Substitutions in a minibinder against an Actinomyces acylphosphatase

The target was an acylphosphatase from Actinomyces.

Target sequence: MSTPTGTQPPAPTRTVHALVSGTVQGVGFRYHCAYTAQDLGLVGQVRNLPDGDVEVMAQGAAPDVARLLTWLHHGPRWASVSRVTVTDLRPGALEATGFEITG

Starting binder sequence: SKFEKKVPATFELAKDSKKVLVVLAKQLGGNKYELFPVNPKREKKGDKYEYSTILTLKRPGTHSLYIDFKAKNKDGSYEPQILIYTFEVLNN

All structures and binding outcomes described here were computed, and none was measured.

In round 1, the binder substitutions Y66->W/Q81->W underperformed the starting design in silico, so the start remained the reference, the best design so far. Binder Y66 had rested against target A66 and L69 and hydrogen-bonded to target R14. Tryptophan, which has no hydroxyl, kept the packing but not the bond. Binder position 81 also lost its backbone hydrogen bond to target R67. These losses may have outweighed new contacts with target H74 and V86.

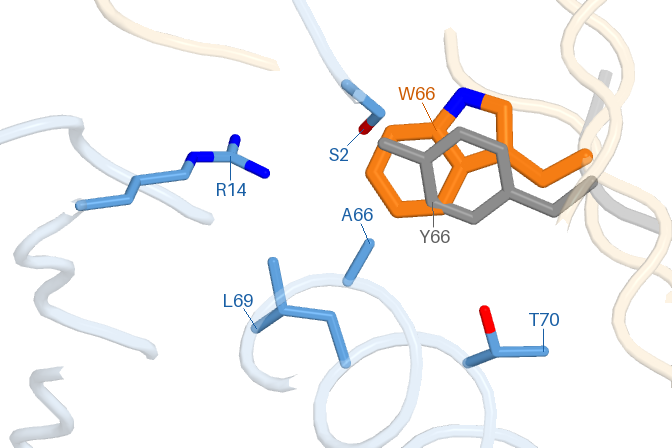
Binder Y66->W near target R14, A66 and L69, with the old side chain in gray, the new one in orange and target residues in blue. Here and below, any dashes link polar atoms that lie close in one sampled model; the text follows the consensus of the predictions, so the two can differ.

Round 2 tried L21->I/L35->R, and the variant was predicted to bind far more weakly. In the reference, binder L21 lay against target T70 and H74, while binder L35, on strand 3, nestled among target L69, V84 and V86. The variant could not be placed reliably, but a charged arginine is probably a poor fit for that nonpolar patch.

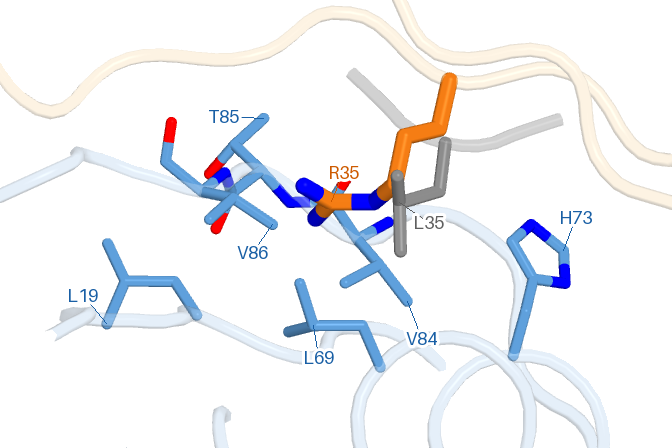
Binder L35->R, overlaid on the reference pose, near target L69, H73, V84 and V86.

With Y66->V/Q81->T, round 3 underperformed by a wide margin in silico and gave no dependable model of the complex. Valine lacks the reach and the hydroxyl with which binder Y66 engaged target R14, although its effect could not be separated from that of the threonine.

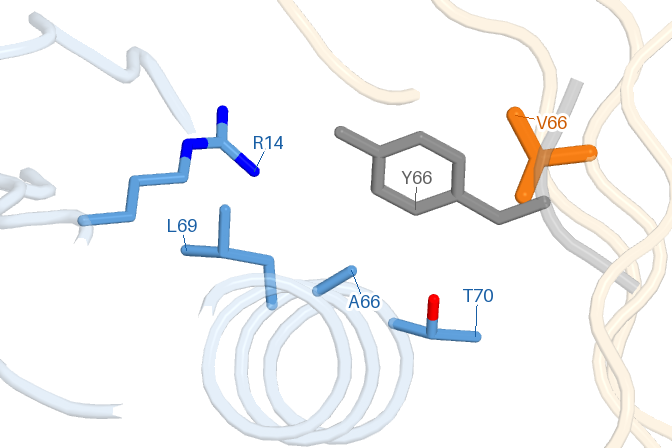
Binder Y66->V beside target R14, A66, L69 and T70.

Round 4 paired Y66->M/I82->Y, and predicted binding was again much weaker. Binder I82, on strand 7, had leaned on A66 and R67 of the target helix. The variant's placement was uncertain, but a tyrosine might crowd that helix, and methionine could not replace the hydroxyl of binder Y66.

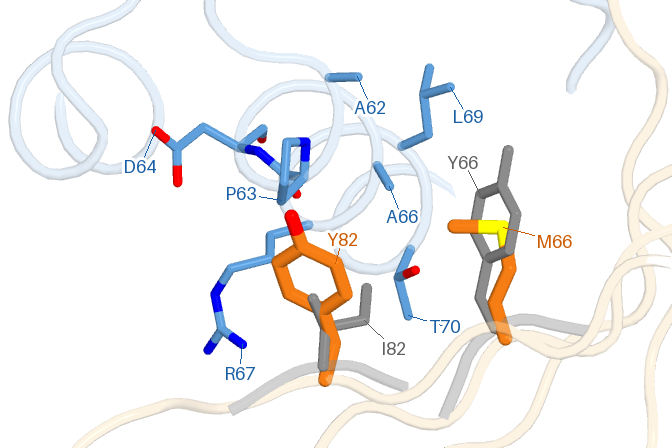
Binder Y66->M/I82->Y, overlaid on the reference pose, along target P63, A66, R67 and L69.

The round 5 variant, K32->I/D68->E, underperformed in silico. Binder I32 touched target T87 just as the lysine had. At binder position 68, on strand 6, glutamate stayed against target T70 but lost the aspartate's salt bridge to target R67. The bridge from binder E34 to target R83 disappeared too, so poorer charge pairing was a plausible cause.

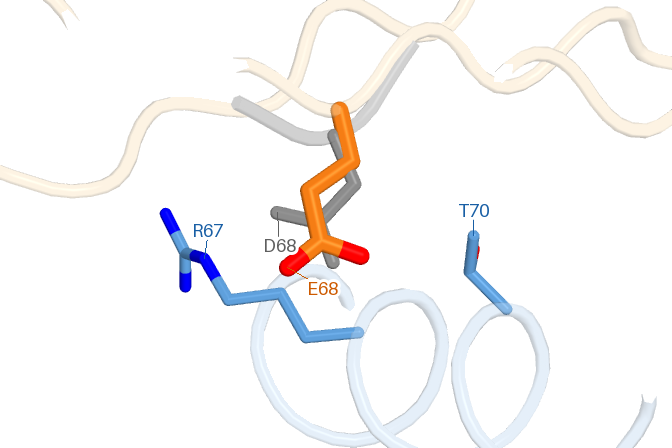
Binder D68->E next to target R67 and T70.

In round 6, L21->F/D68->E was predicted to bind more tightly and became the reference. The ring of binder F21 kept leucine's contacts with target T70 and H74 and extended to H73. This time binder E68 held the salt bridge to target R67 and added a hydrogen bond to target H74, while binder I84 settled against target P63 and A66. The same glutamate had behaved differently in round 5, suggesting that its value depended on the accompanying substitution.

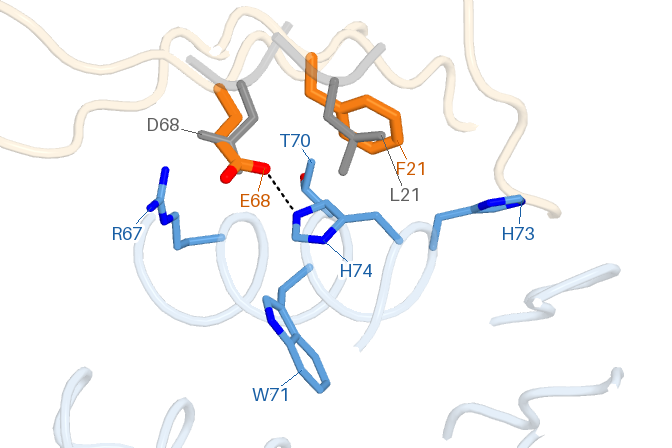
Binder L21->F/D68->E facing target R67, T70, H73 and H74.

Round 7 introduced Y33->V/E68->S, which underperformed the new reference in silico. Binder position 33 kept its hydrogen bond to target V86, a link between backbones that needs no particular side chain. The short, neutral serine still touched target T70 but gave up the salt bridge to R67 and the hydrogen bond to H74, which seemed the likelier cost. Binder F21 also traded target T70 and H73 for W71.

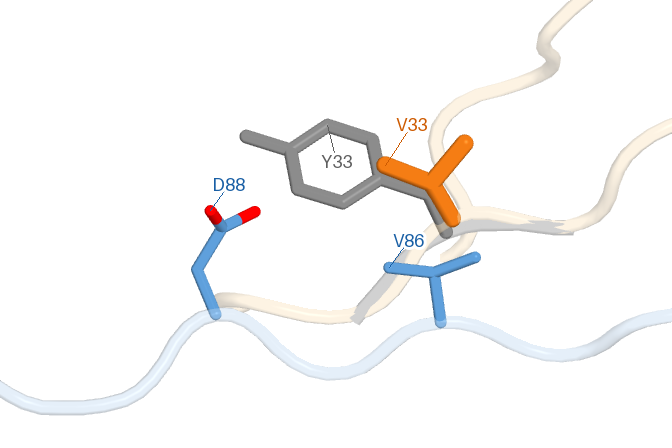
Binder Y33->V alongside target V86 and D88.

For F21->M/L35->S/L83->F, in round 8, the prediction was far weaker binding. Binder S35 hydrogen-bonded to target H73 and V84 but abandoned leucine's packing against target L69, V84 and V86, and the binder shifted on the target. Binder M21 did not reach target H73, and binder position 83 made no lasting contact before or after. Polar bonds apparently could not make up for leaving the nonpolar patch uncovered.

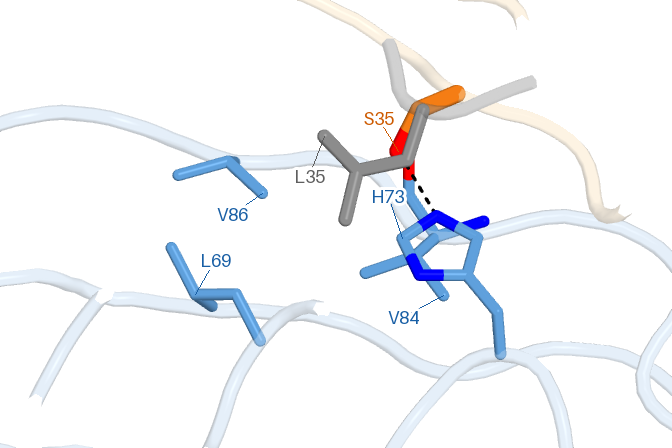
Binder L35->S among target L69, H73, V84 and V86.

Round 9 combined F69->Y/I82->T and underperformed in silico. Neither residue at binder position 69 touched the target consistently. Binder T82 exchanged isoleucine's packing against target A66 and R67 for a hydrogen bond to R67, and the bond from binder E68 to target H74 was lost. This part of the helix may be better served by a nonpolar partner.

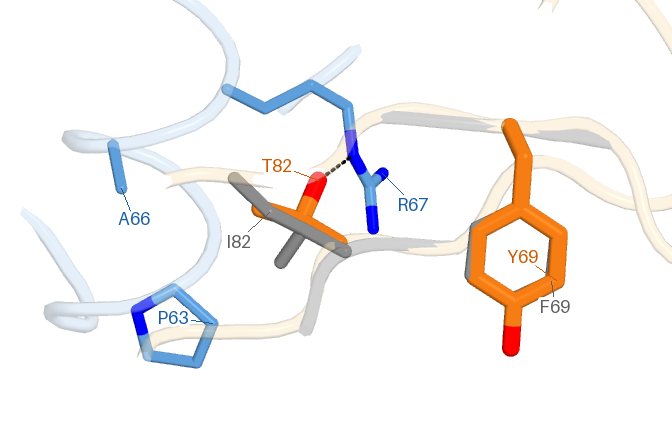
Binder F69->Y/I82->T with target P63, A66 and R67, the earlier binder overlaid on the new pose.

In round 10, F21->L/A25->E/K44->E outperformed the reference in silico, and all three substitutions were carried forward. Alanine at binder position 25, on strand 2, had made no stable contact, whereas glutamate formed a salt bridge with target R14. The restored binder L21 touched only target T70, binder E44 had no regular partner on the target, and binder E68 lost its contacts with target T70 and H74. The new charge pair was the most evident explanation, though it was not tested alone.

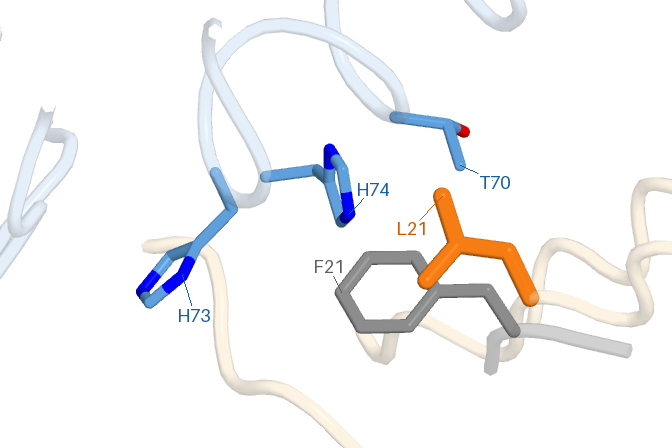
Binder F21->L opposite target T70, H73 and H74.

Round 11 made the substitutions N31->L/E34->F, and the result was predicted to bind much more weakly. Binder N31, in a loop, had hydrogen-bonded to the backbone of target D88 through both its main chain and its side chain. Binder E34 had lain against target R83 and T85, forming a salt bridge with the arginine. No trustworthy arrangement emerged, but neither nonpolar side chain could reproduce those polar interactions.

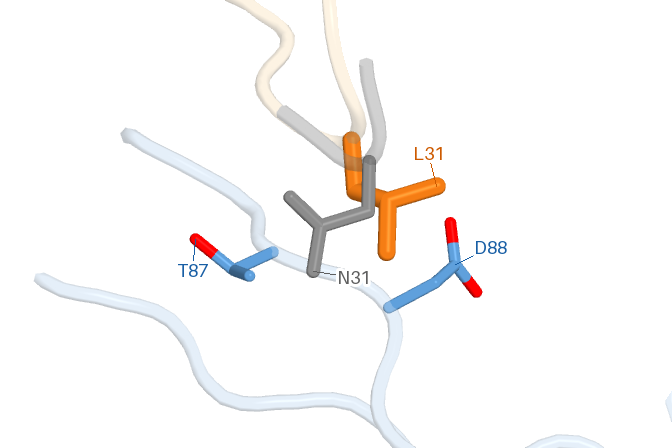
Binder N31->L close to target T87 and D88.

E25->D/E34->H/I82->Y, the round 12 combination, heavily underperformed in silico, and its position on the target was unresolved. Aspartate kept the charge of binder E25 with less reach toward target R14, and histidine removed the negative charge facing target R83. Both salt bridges may have suffered, while tyrosine again brought bulk toward target A66 and R67.

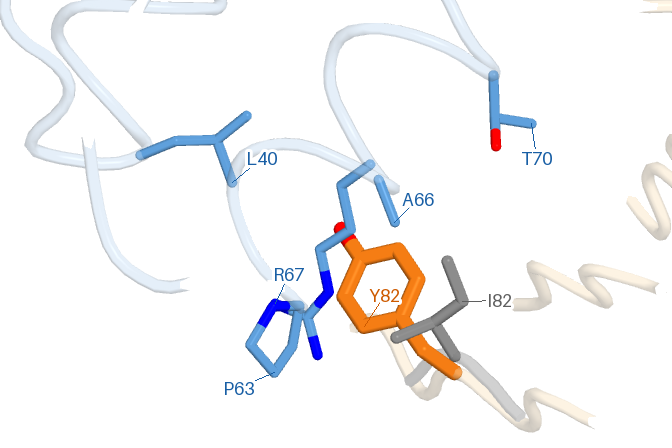
Binder I82->Y, overlaid on the reference pose, by target P63, A66, R67 and T70.

Round 13 tested Y66->Q/Q81->W/I82->L, for which computed binding was far weaker. Binder Q81 had only grazed target R67, so the likelier costs were removing the tyrosine that spanned target R14 and A66 and reshaping the side chain against target A66 and R67. Without a credible model of the complex, the contacts could not settle the matter.

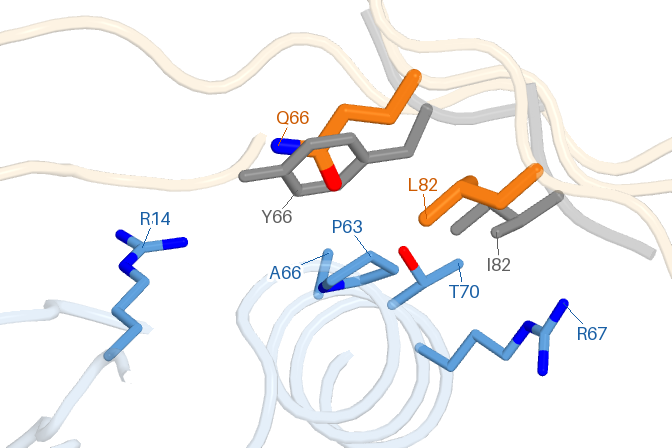
Binder Y66->Q/I82->L near target R14, P63, A66 and R67.

In round 14, N31->L/L35->E/Y66->I greatly underperformed in silico and yielded no well-defined binding mode. Glutamate at binder position 35 would put a charge against target L69, V84 and V86, where shedding its water should be costly. The other two substitutions removed side chains that had hydrogen-bonded to target D88 and R14, so any of the three could have contributed.

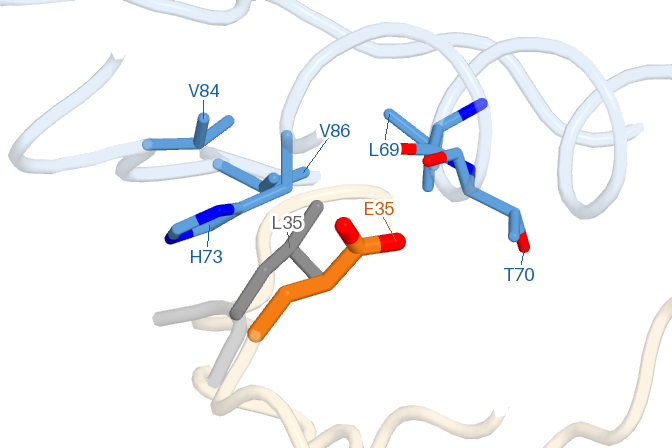
Binder L35->E, overlaid on the reference pose, amid target L69, H73, V84 and V86.

The substitutions of round 15, E25->D/E34->F/F36->R, led to much weaker predicted binding, with no reliable placement. As in round 12, the acid facing target R14 was shortened and the one facing target R83 was removed. Binder F36 had merely brushed target H73, but arginine there added positive charge, perhaps unfavorably for a site already rich in arginines.

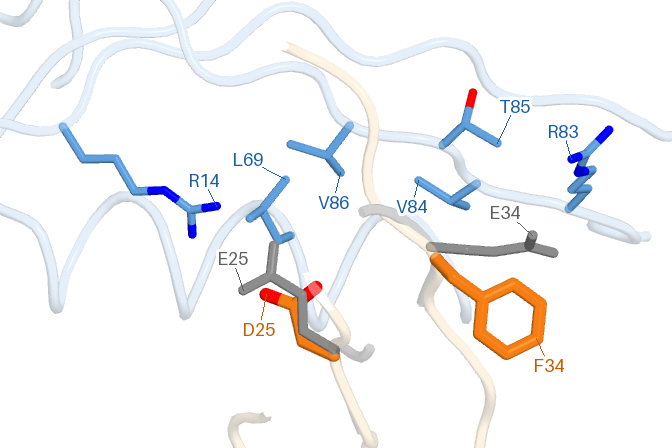
Binder E25->D/E34->F with target R14, R83 and T85.

Round 16 brought E25->Y/L35->V, which underperformed markedly in silico. Binder Y25 replaced the salt bridge to target R14 with a hydrogen bond, and binder Y66 lost its own bond to that arginine. Binder V35 still touched target L69, V84 and V86, but its backbone no longer bonded to target H73, and the binder moved on the target. The lost charge, the smaller side chain at position 35, or both may have been responsible.

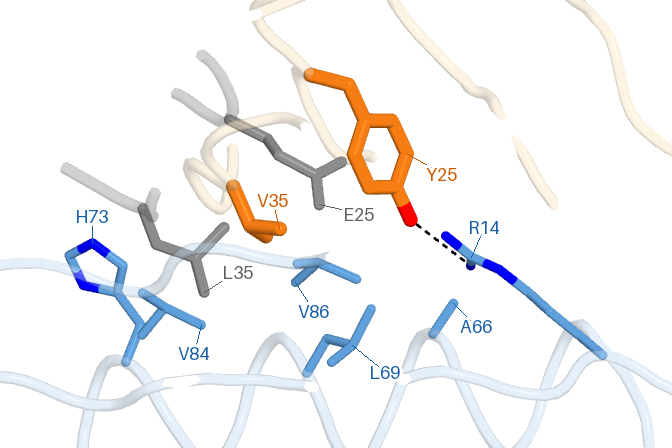
Binder E25->Y/L35->V beside target R14, L69, H73, V84 and V86.

In round 17, L35->I/L57->A was predicted to bind more tightly and became the reference. Binder I35 preserved leucine's packing against target L69, V84 and V86 and its backbone bonds to target H73 and V84, and it added packing against H73. Binder Y33 gained contact with target D88, and binder L21 switched from target T70 to H74. Isoleucine's different branching at the same size may have improved the fit, although binder position 57, which had no persistent target contact, could have acted indirectly.

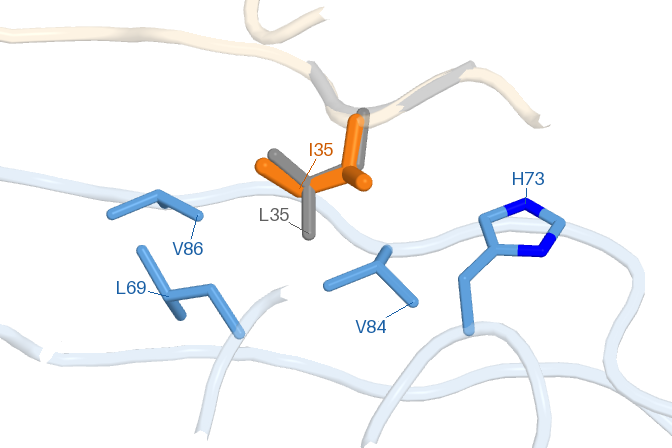
Binder L35->I against target L69, H73, V84 and V86.

The round 17 design was the best of the series and far outperformed the start in silico, differing from it by A25->E/L35->I/K44->E/L57->A/D68->E.

Final binder sequence: SKFEKKVPATFELAKDSKKVLVVLEKQLGGNKYEIFPVNPKREEKGDKYEYSTILTAKRPGTHSLYIEFKAKNKDGSYEPQILIYTFEVLNN

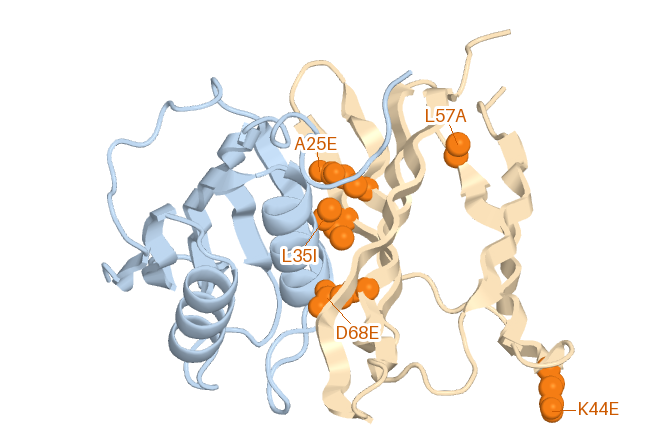
The final complex, with the target in pale blue, the binder in pale orange and the side chains that differ from the start as orange spheres.

The predictions favored a binder whose positions 31, 33 and 35 paired backbone to backbone with target D88, V86 and V84. At binder position 35 they preferred isoleucine or leucine over the patch of target L69, V84 and V86, and every variant with a charged, polar or smaller residue there fared far worse. Along the target helix they favored nonpolar contacts from binder L21, V23, P37, I82 and I84, with phenylalanine also accommodated at 21.

Around this packing, the predictions favored polar partners for the target's arginines: binder E25 and Y66 for target R14, binder E34 for target R83, and an acid at binder position 68 near target R67. Asparagine suited binder position 31, beside the backbone of target D88. The changes to avoid, on this computed evidence, were removing those acids, shortening binder E25, and replacing binder N31, Y66 or I82. Because the substitutions always came in groups, each preference remained an inference.